# Fitting a nanobody to the helices of ribosomal protein uL29

How does a binder cover a greasy patch that is surrounded by charge? The site on our target, large ribosomal subunit protein uL29 from Sulfolobaceae, is a helical surface where leucines, methionines and a valine lie among arginines, lysines and a glutamate. Burying hydrocarbon is generally favorable, but taking water away from a charged group costs energy unless a polar partner replaces it.

The target sequence: MPLEVDELRKMDLKQLKERLNELEMQLLKLRVESRMGTLKNTASIKNTRKDIARILTVIGEKSKKEAKK

The starting nanobody (VHH): QVQLQESGGGLVQAGGSLRLSCTTSGRTFSIYIVSWFRQAPGEEREFVGAITWRGGSTYYADSVKGRFTISRDNAKNTFYLQMNSLKTEDTAVYYCAAYGFSLRDNPEDDNDYWGQGTQVTVSS

This is the structural model for those sequences.
């Protein structure tokens, strides 16, 4: 289920980084399942990569707004 | 180009411990996951465990869970596999691998980078 960018923009940097860690672990597990031949939803790796890209985009936006740091 | 080099293999008695190292170099910014695999003679390569490049989250195969720990040196591009309570069944060549991809390019072509392996032998 794809992440909604508008919902991501409501999250702070800590929440976004935690979500990113979760997605990277999900991608790892999907990759293992694919190598073992047990992955049922072959689109799930592609969808997870897209969600990672969405989060990285929002993290980049919020980091620019914190330029005074 | 990403280069991986394993070290720390050797001979150890059952019940003992050994720590392997995997040093990464080159264009590491596209790496998301670092994994350990092993292969015993006449067997297929087996997943051991993995760690995320950035977050330090880990995942282990059931056969090693609770005995092996993967960690990263924050000051270096070096990952460790700490192997405790070793069994003769753990005897294998151990490989580290780096999994990466471009988020902006065609996602169908994932890149895996592999080290040359380090031998671990557990004697009874």
């Amino acid at each position: 289920m794809p992440l909604e960018v508008d919902e991501l923009r409501k999250m702070d940097l800590k929440q976004l980084k935690e979500r990113l860690n979760e997605l990277e672990m999900q991608l790892l597990k999907l990759r293992v399942e694919s190598r073992m031949g047990t992955l049922k939803n072959t689109a799930s790796i592609k969808n997870t990569r897209k969600d990672i890209a969405r989060i990285l985009t929002v993290i980049g936006e919020k980091s620019k707004k914190e330029a005074k740091k | 180009q990403v280069q991986l080099q394993e070290s720390g293999g050797g001979l150890v008695q059952a019940g003992g411990s050994l720590r392997l190292s995997c040093t990464t170099s080159g264009r590491t910014f596209s790496i998301y996951i670092v994994s350990w695999f092993r292969q015993a003679p006449g067997e297929e390569r087996e997943f051991v465990g993995a760690i995320t490049w950035r977050g330090g989250s880990t995942y282990y195969a059931d056969s090693v869970k609770g005995r092996f720990t993967i960690s990263r040196d924050n000051a270096k591009n070096t990952f460790y596999l700490q192997m405790n309570s070793l069994k003769t069944e753990d005897t294998a060549v151990y490989y580290c691998a780096a999994y990466g991809f471009s988020l902006r390019d065609n996602p169908e072509d994932d890149n895996d980078y592999w080290g040359q392996g380090t031998q671990v032998t557990v004697s009874s």

All structures and outcomes here come from a structure prediction model, so real binding may differ. Residues are numbered sequentially along each chain, without an antibody numbering scheme. Each mutant is made from, and compared with, the parent sequence, meaning the best design up to that point.

## The loops facing the middle of the site

What happens with A50F in CDR2 and Y99Q in CDR3? Predicted binding is weaker. In the parent sequence, binder A50 rests on target L28, and binder Y99 lies against target L27 and R31. The mutant cannot be placed on the target with confidence, so we have no new contacts to read and cannot divide the blame.

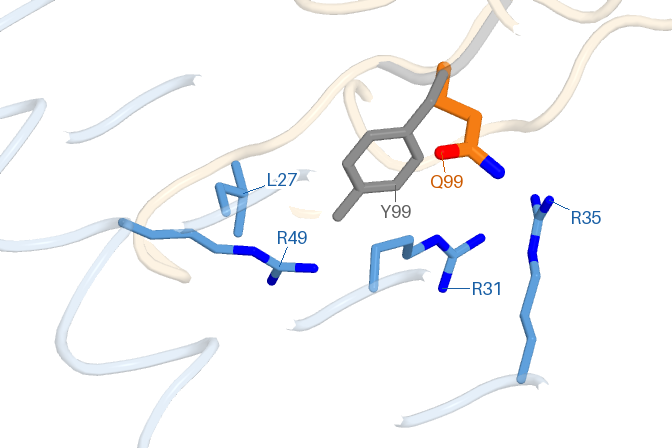
Y99Q, laid onto the parent's pose, with the old side chain in gray, the new one in orange and target L27, R31, R35 and R49 in blue. These views use one predicted model apiece and draw its polar contacts as dashes; only those that persist from model to model count as bonds in the text.

What about A50F alone? It is predicted to be damaging, again with no reliable placement. Alanine's methyl group already reaches target L28, so a phenyl ring probably has too little room.

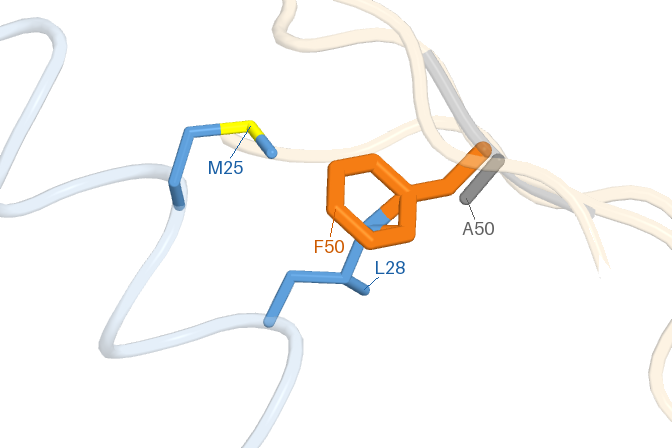
A50F beside target M25 and L28.

How does T58V in CDR2 fare? It is predicted to be tolerated, and the parent sequence stays. Threonine and valine both only graze target M25, so exchanging a hydroxyl for a methyl changes little at the interface.

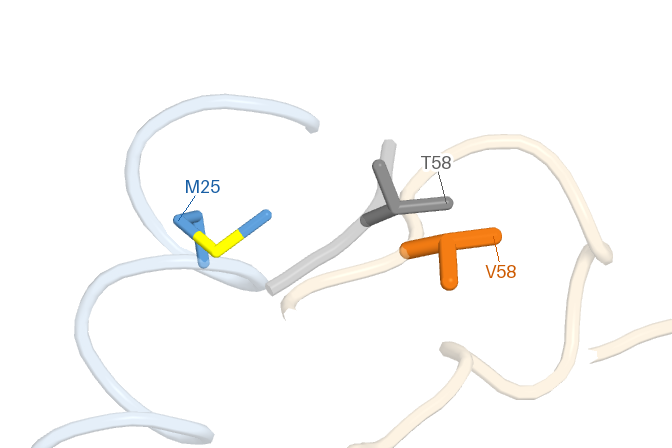
T58V near target M25.

Suppose we combine I33L in CDR1 with D112W in CDR3? Predicted affinity decreases. Binder I33 originally touches target L28, while binder D112 forms salt bridges with target R31 and R35. Tryptophan cannot supply that negative charge, which is a plausible cost, but the mutant's pose is uncertain and either swap could be responsible.

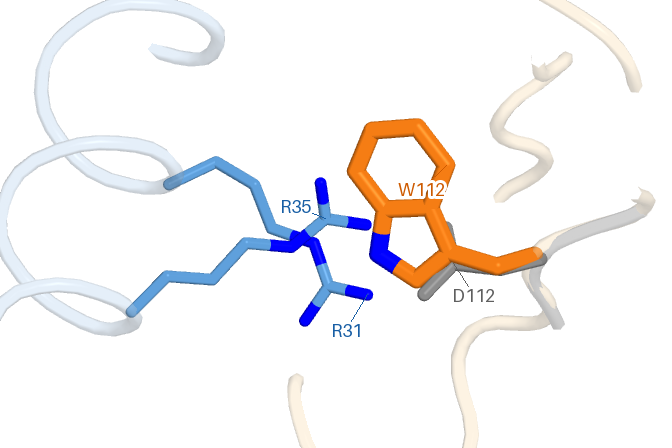
D112W, laid onto the parent's pose, with target R31 and R35.

## CDR1 and CDR2 along the helix

What does Y32L do in CDR1? Predicted binding is much stronger, and this mutant becomes the parent sequence. The tyrosine only brushes target E24, whereas the leucine settles against target I52 and the nanobody shifts. Binder T52, Y59 and Y99 gain contacts with target L28, V32 and R49, respectively, while binder F101 and P107 lose some packing. The smaller aliphatic side chain may let the whole binding face seat better.

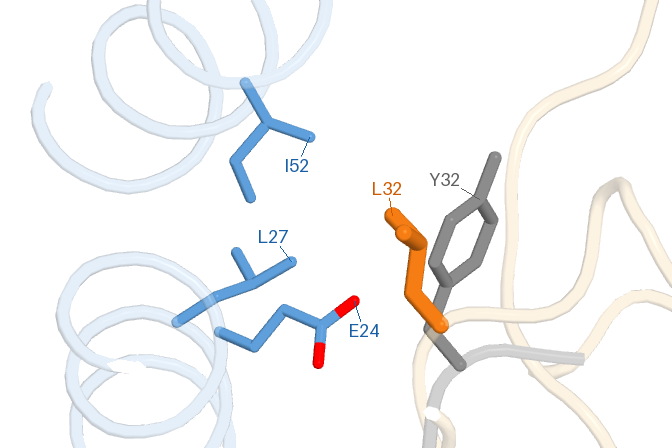
Y32L with target E24, L27 and I52.

And if we add I33A in CDR1 and G55F in CDR2? Predicted affinity increases, and both swaps are carried forward. Binder A33 keeps the contact with target L28 but gives up target L27. Where glycine scarcely reaches target N21 and E24, binder F55 lies across target K17, L20 and N21. The pose shifts again, bringing binder L32 onto target L28 and giving binder S57 a hydrogen bond to target N21. The ring probably buries useful surface, though neither swap is tested alone.

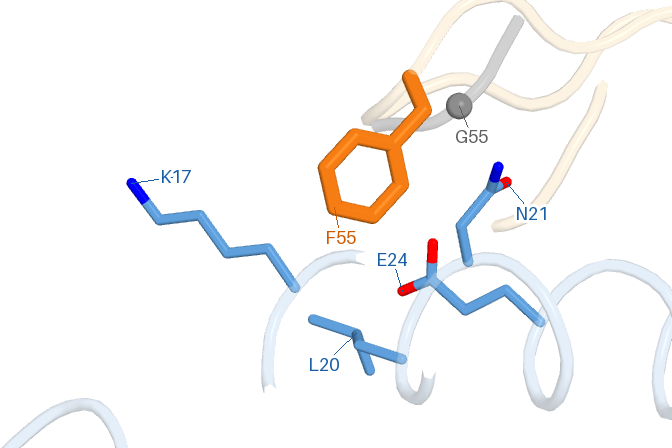
G55F with target K17, L20, N21 and E24.

What follows from R54I and S57T, both in CDR2? The pair is predicted to be damaging. Binder R54 lies against target L20 and forms a salt bridge with target E24. Isoleucine still touches that glutamate and makes a backbone hydrogen bond to it, but offers no charge. Binder T57 keeps the bond to target N21 and adds contact with target M25. The lost salt bridge may matter, as may the packing that binder L32 loses.

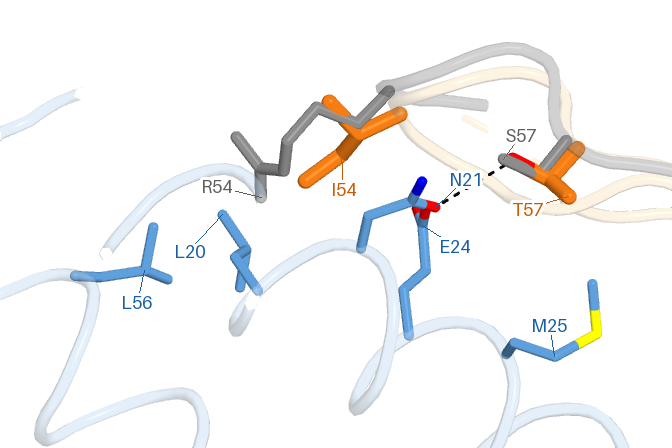
R54I and S57T with target L20, N21, E24 and M25.

Does T58I in CDR2 change anything? Predicted affinity is about the same, and the swap is not kept. Even this larger side chain hardly reaches target M25, which suggests a peripheral position.

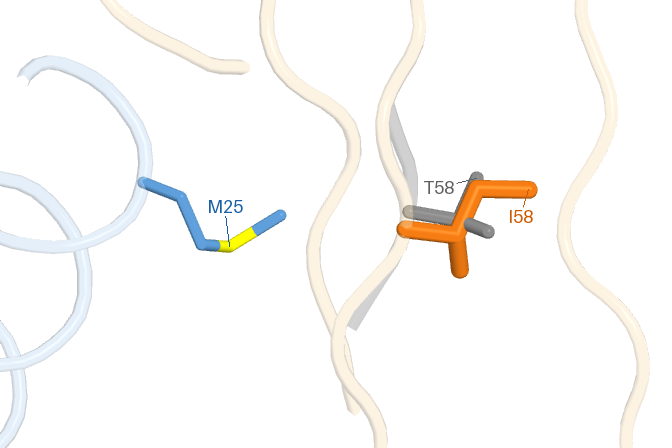
T58I near target M25.

## CDR3 and its neighboring loops

How do S57N in CDR2 and G100A in CDR3 fare together? They weaken predicted binding. Binder N57 retains the hydrogen bond to target N21 and reaches target M25. The backbone bond from binder G100 to target R31 disappears, and the alanine only skims target R49. Binder W114 also leaves target R35. These contacts do not tell us which swap is costly.

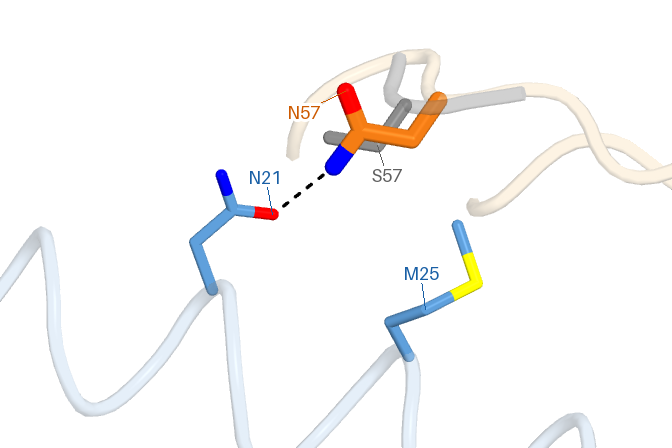
S57N with target N21 and M25.

What about G100R by itself? It is predicted to be tolerated, leaving the parent sequence unchanged. The arginine finds no lasting partner, and the backbone bond to target R31 is lost, but binder D105 gains one to target R49. The first bond therefore seems dispensable, at least when another forms.

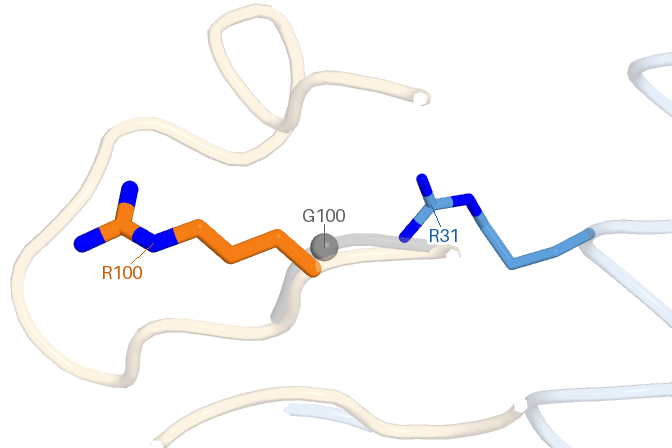
G100R near target R31.

What if R54I is paired with S57K in CDR2? Predicted affinity decreases. Binder K57 touches target N21 without serine's hydrogen bond. As in the other R54I mutant, the salt bridge to target E24 goes, and binder L32 comes off target E24, L27 and L28. The repeated pattern casts suspicion on R54I without isolating it.

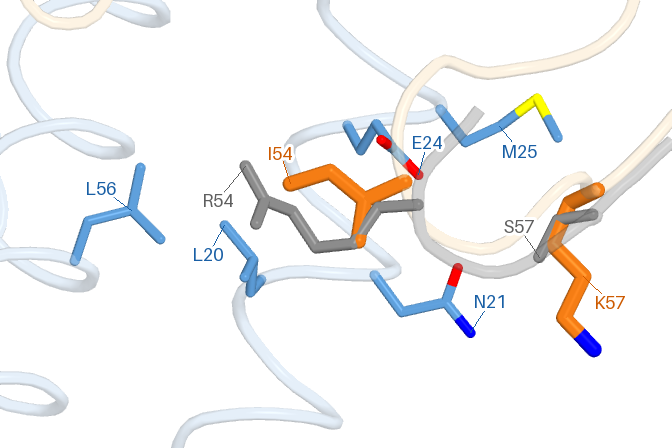
R54I and S57K with target L20, N21, E24 and M25.

What comes of exchanging two phenylalanines, with F29S in CDR1 and F101I in CDR3? Predicted binding is essentially unchanged, and neither swap is kept. Binder position 29 has no stable target contact in either form. Binder F101 touches target L27, R49 and I52, while isoleucine keeps only the arginine. A new backbone bond from binder D105 to target R49 may compensate.

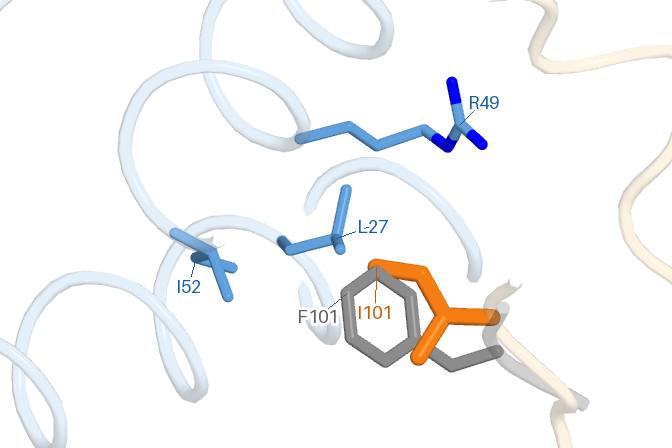
F101I with target L27, R49 and I52.

Where do L32S in CDR1 and N111V in CDR3 take us? Predicted binding is far weaker. In the parent sequence, binder L32 nestles among target E24, L27 and L28, whereas the small, polar serine holds no contact. Binder position 111 only grazes target R31 before and after, so the lost leucine packing is the likelier cause.

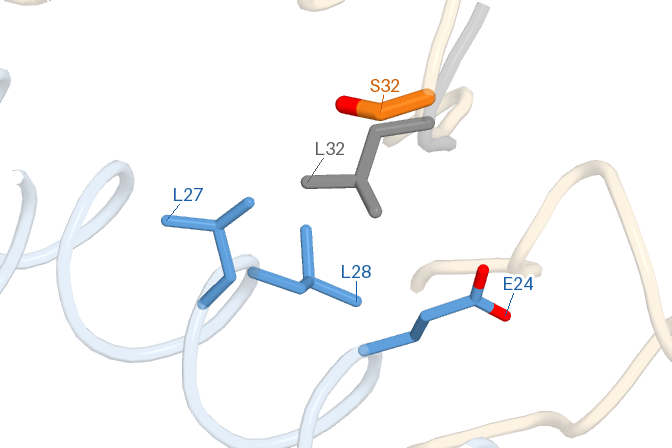
L32S with target E24, L27 and L28.

What does an added acid, P107E in CDR3, do? The swap is predicted to be tolerated and is not carried forward. The proline has no steady contact in this parent, and the glutamate just brushes target K46. Opposite charges come close here without forming a salt bridge.

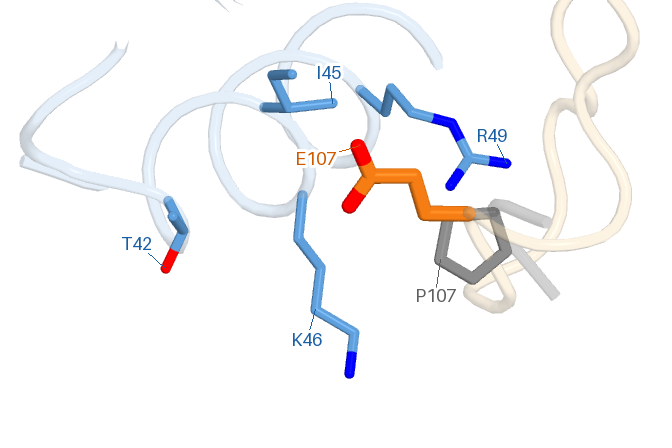
P107E with target T42, I45, K46 and R49.

How about A50I in CDR2 with G100Q in CDR3? Together they are predicted to be damaging. Binder I50 still meets target L28, but binder Q100 has no stable partner. Both backbone bonds to target R31, from binder positions 100 and 110, are lost, and binder L32 leaves target L27. Given the results for A50F and G100R, crowding at binder position 50 is a reasonable suspect.

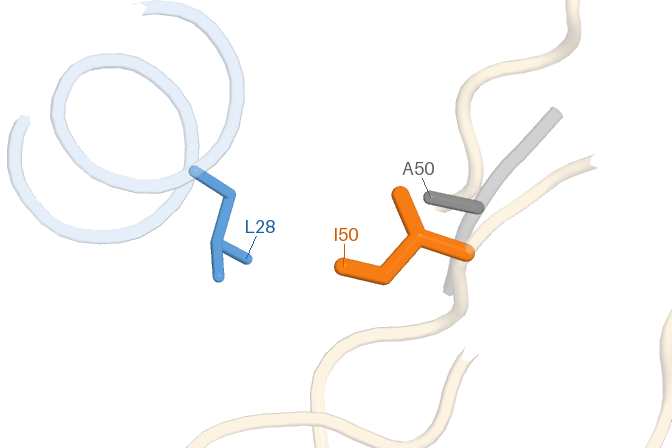
A50I beside target L28.

Suppose we introduce two tyrosines, S57Y in CDR2 and D110Y in CDR3? Predicted affinity decreases sharply. Binder position 57 trades its hydrogen bond to target N21 for packing against target M25. Binder Y110 keeps the backbone bond to target R31 and both touches and hydrogen-bonds to target R49, but aspartate's salt bridge to that residue is gone. Neutral rings seem to be poor replacements for these small polar groups, though we cannot say which swap costs more.

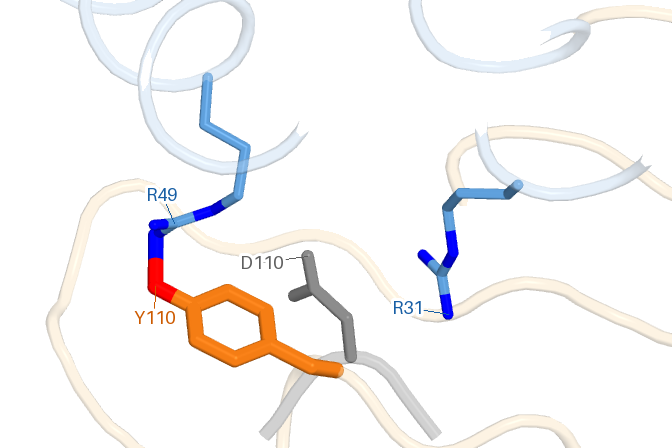
D110Y with target R31 and R49.

What happens with L32I in CDR1 and R104G in CDR3? This mutant has weaker predicted binding. Isoleucine, which branches closer to the backbone than leucine, only skims target E24 and loses target L27 and L28. Binder position 104 loses its backbone bond to target R49, although binder D105 gains one, and two backbone bonds to target R31 vanish. Altered side-chain shape and a more flexible loop could both contribute.

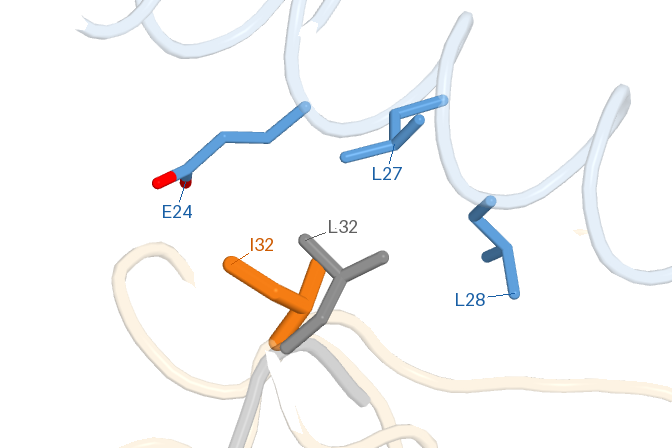
L32I with target E24, L27 and L28.

And Y99F with G100A, side by side in CDR3? The combination is predicted to be advantageous and becomes the parent sequence. Binder F99 keeps the ring against target L28 and R31 but no longer touches target V32. This time binder A100 preserves the backbone bond to target R31, so its effect apparently depends on context. The contacts do not explain the gain. Removing the hydroxyl may make the ring easier to bury, or alanine may stiffen the loop.

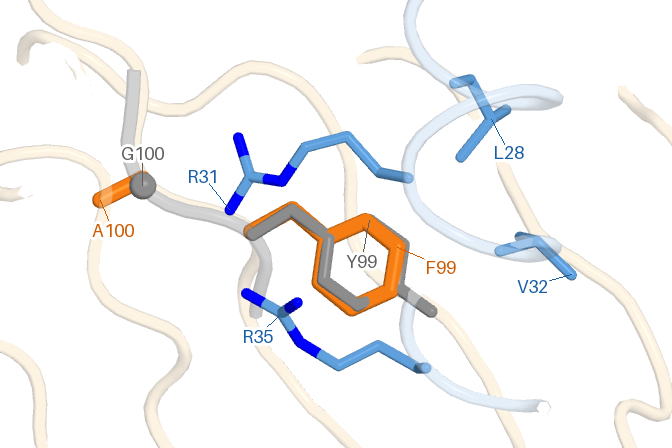
Y99F and G100A with target L28, R31, V32 and R35.

## The whole interface

The best design carries Y32L, I33A, G55F, Y99F and G100A, and its predicted binding is much stronger than that of the starting nanobody, with a confidently modelled interface.

Its sequence: QVQLQESGGGLVQAGGSLRLSCTTSGRTFSILAVSWFRQAPGEEREFVGAITWRFGSTYYADSVKGRFTISRDNAKNTFYLQMNSLKTEDTAVYYCAAFAFSLRDNPEDDNDYWGQGTQVTVSS

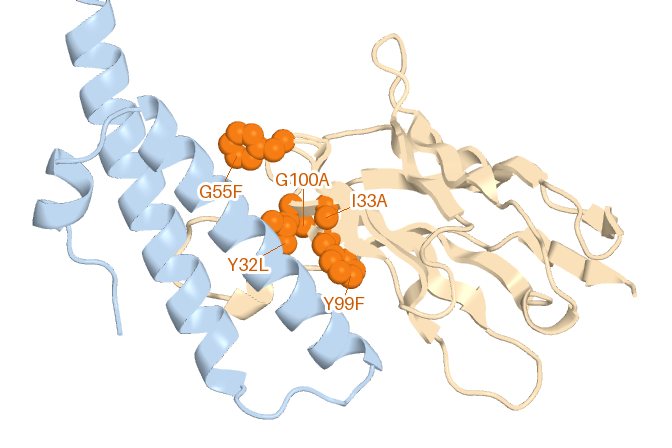
The final complex, with the target in pale blue, the binder in pale orange and the side chains that differ from the start as orange spheres.

So what does this target want? The predictions favor a closely fitted hydrophobic center around target L27 and L28, with leucine at binder position 32, alanines at 33 and 50, and phenylalanine at 99 beside alanine at 100. Binder F55 extends the cover toward target L20, while binder F47, Y59 and L103 cover target V32, M25 and L56, respectively.

Around that center, they favor matched polar partners: binder R54 for target E24, binder S57 for target N21, binder D110 for target R49, and binder D112 for target R31 and R35. The evidence for these comes from paired swaps, so each one's share is uncertain.

The predictions argue against bulk at binder position 50 and against tyrosine at 32. Less directly, they disfavor serine or isoleucine at 32, larger residues at 57, and trading salt bridges for uncharged bulk. Binder positions 29, 58, 101 and 107 accept the swaps tried, with no predicted gain.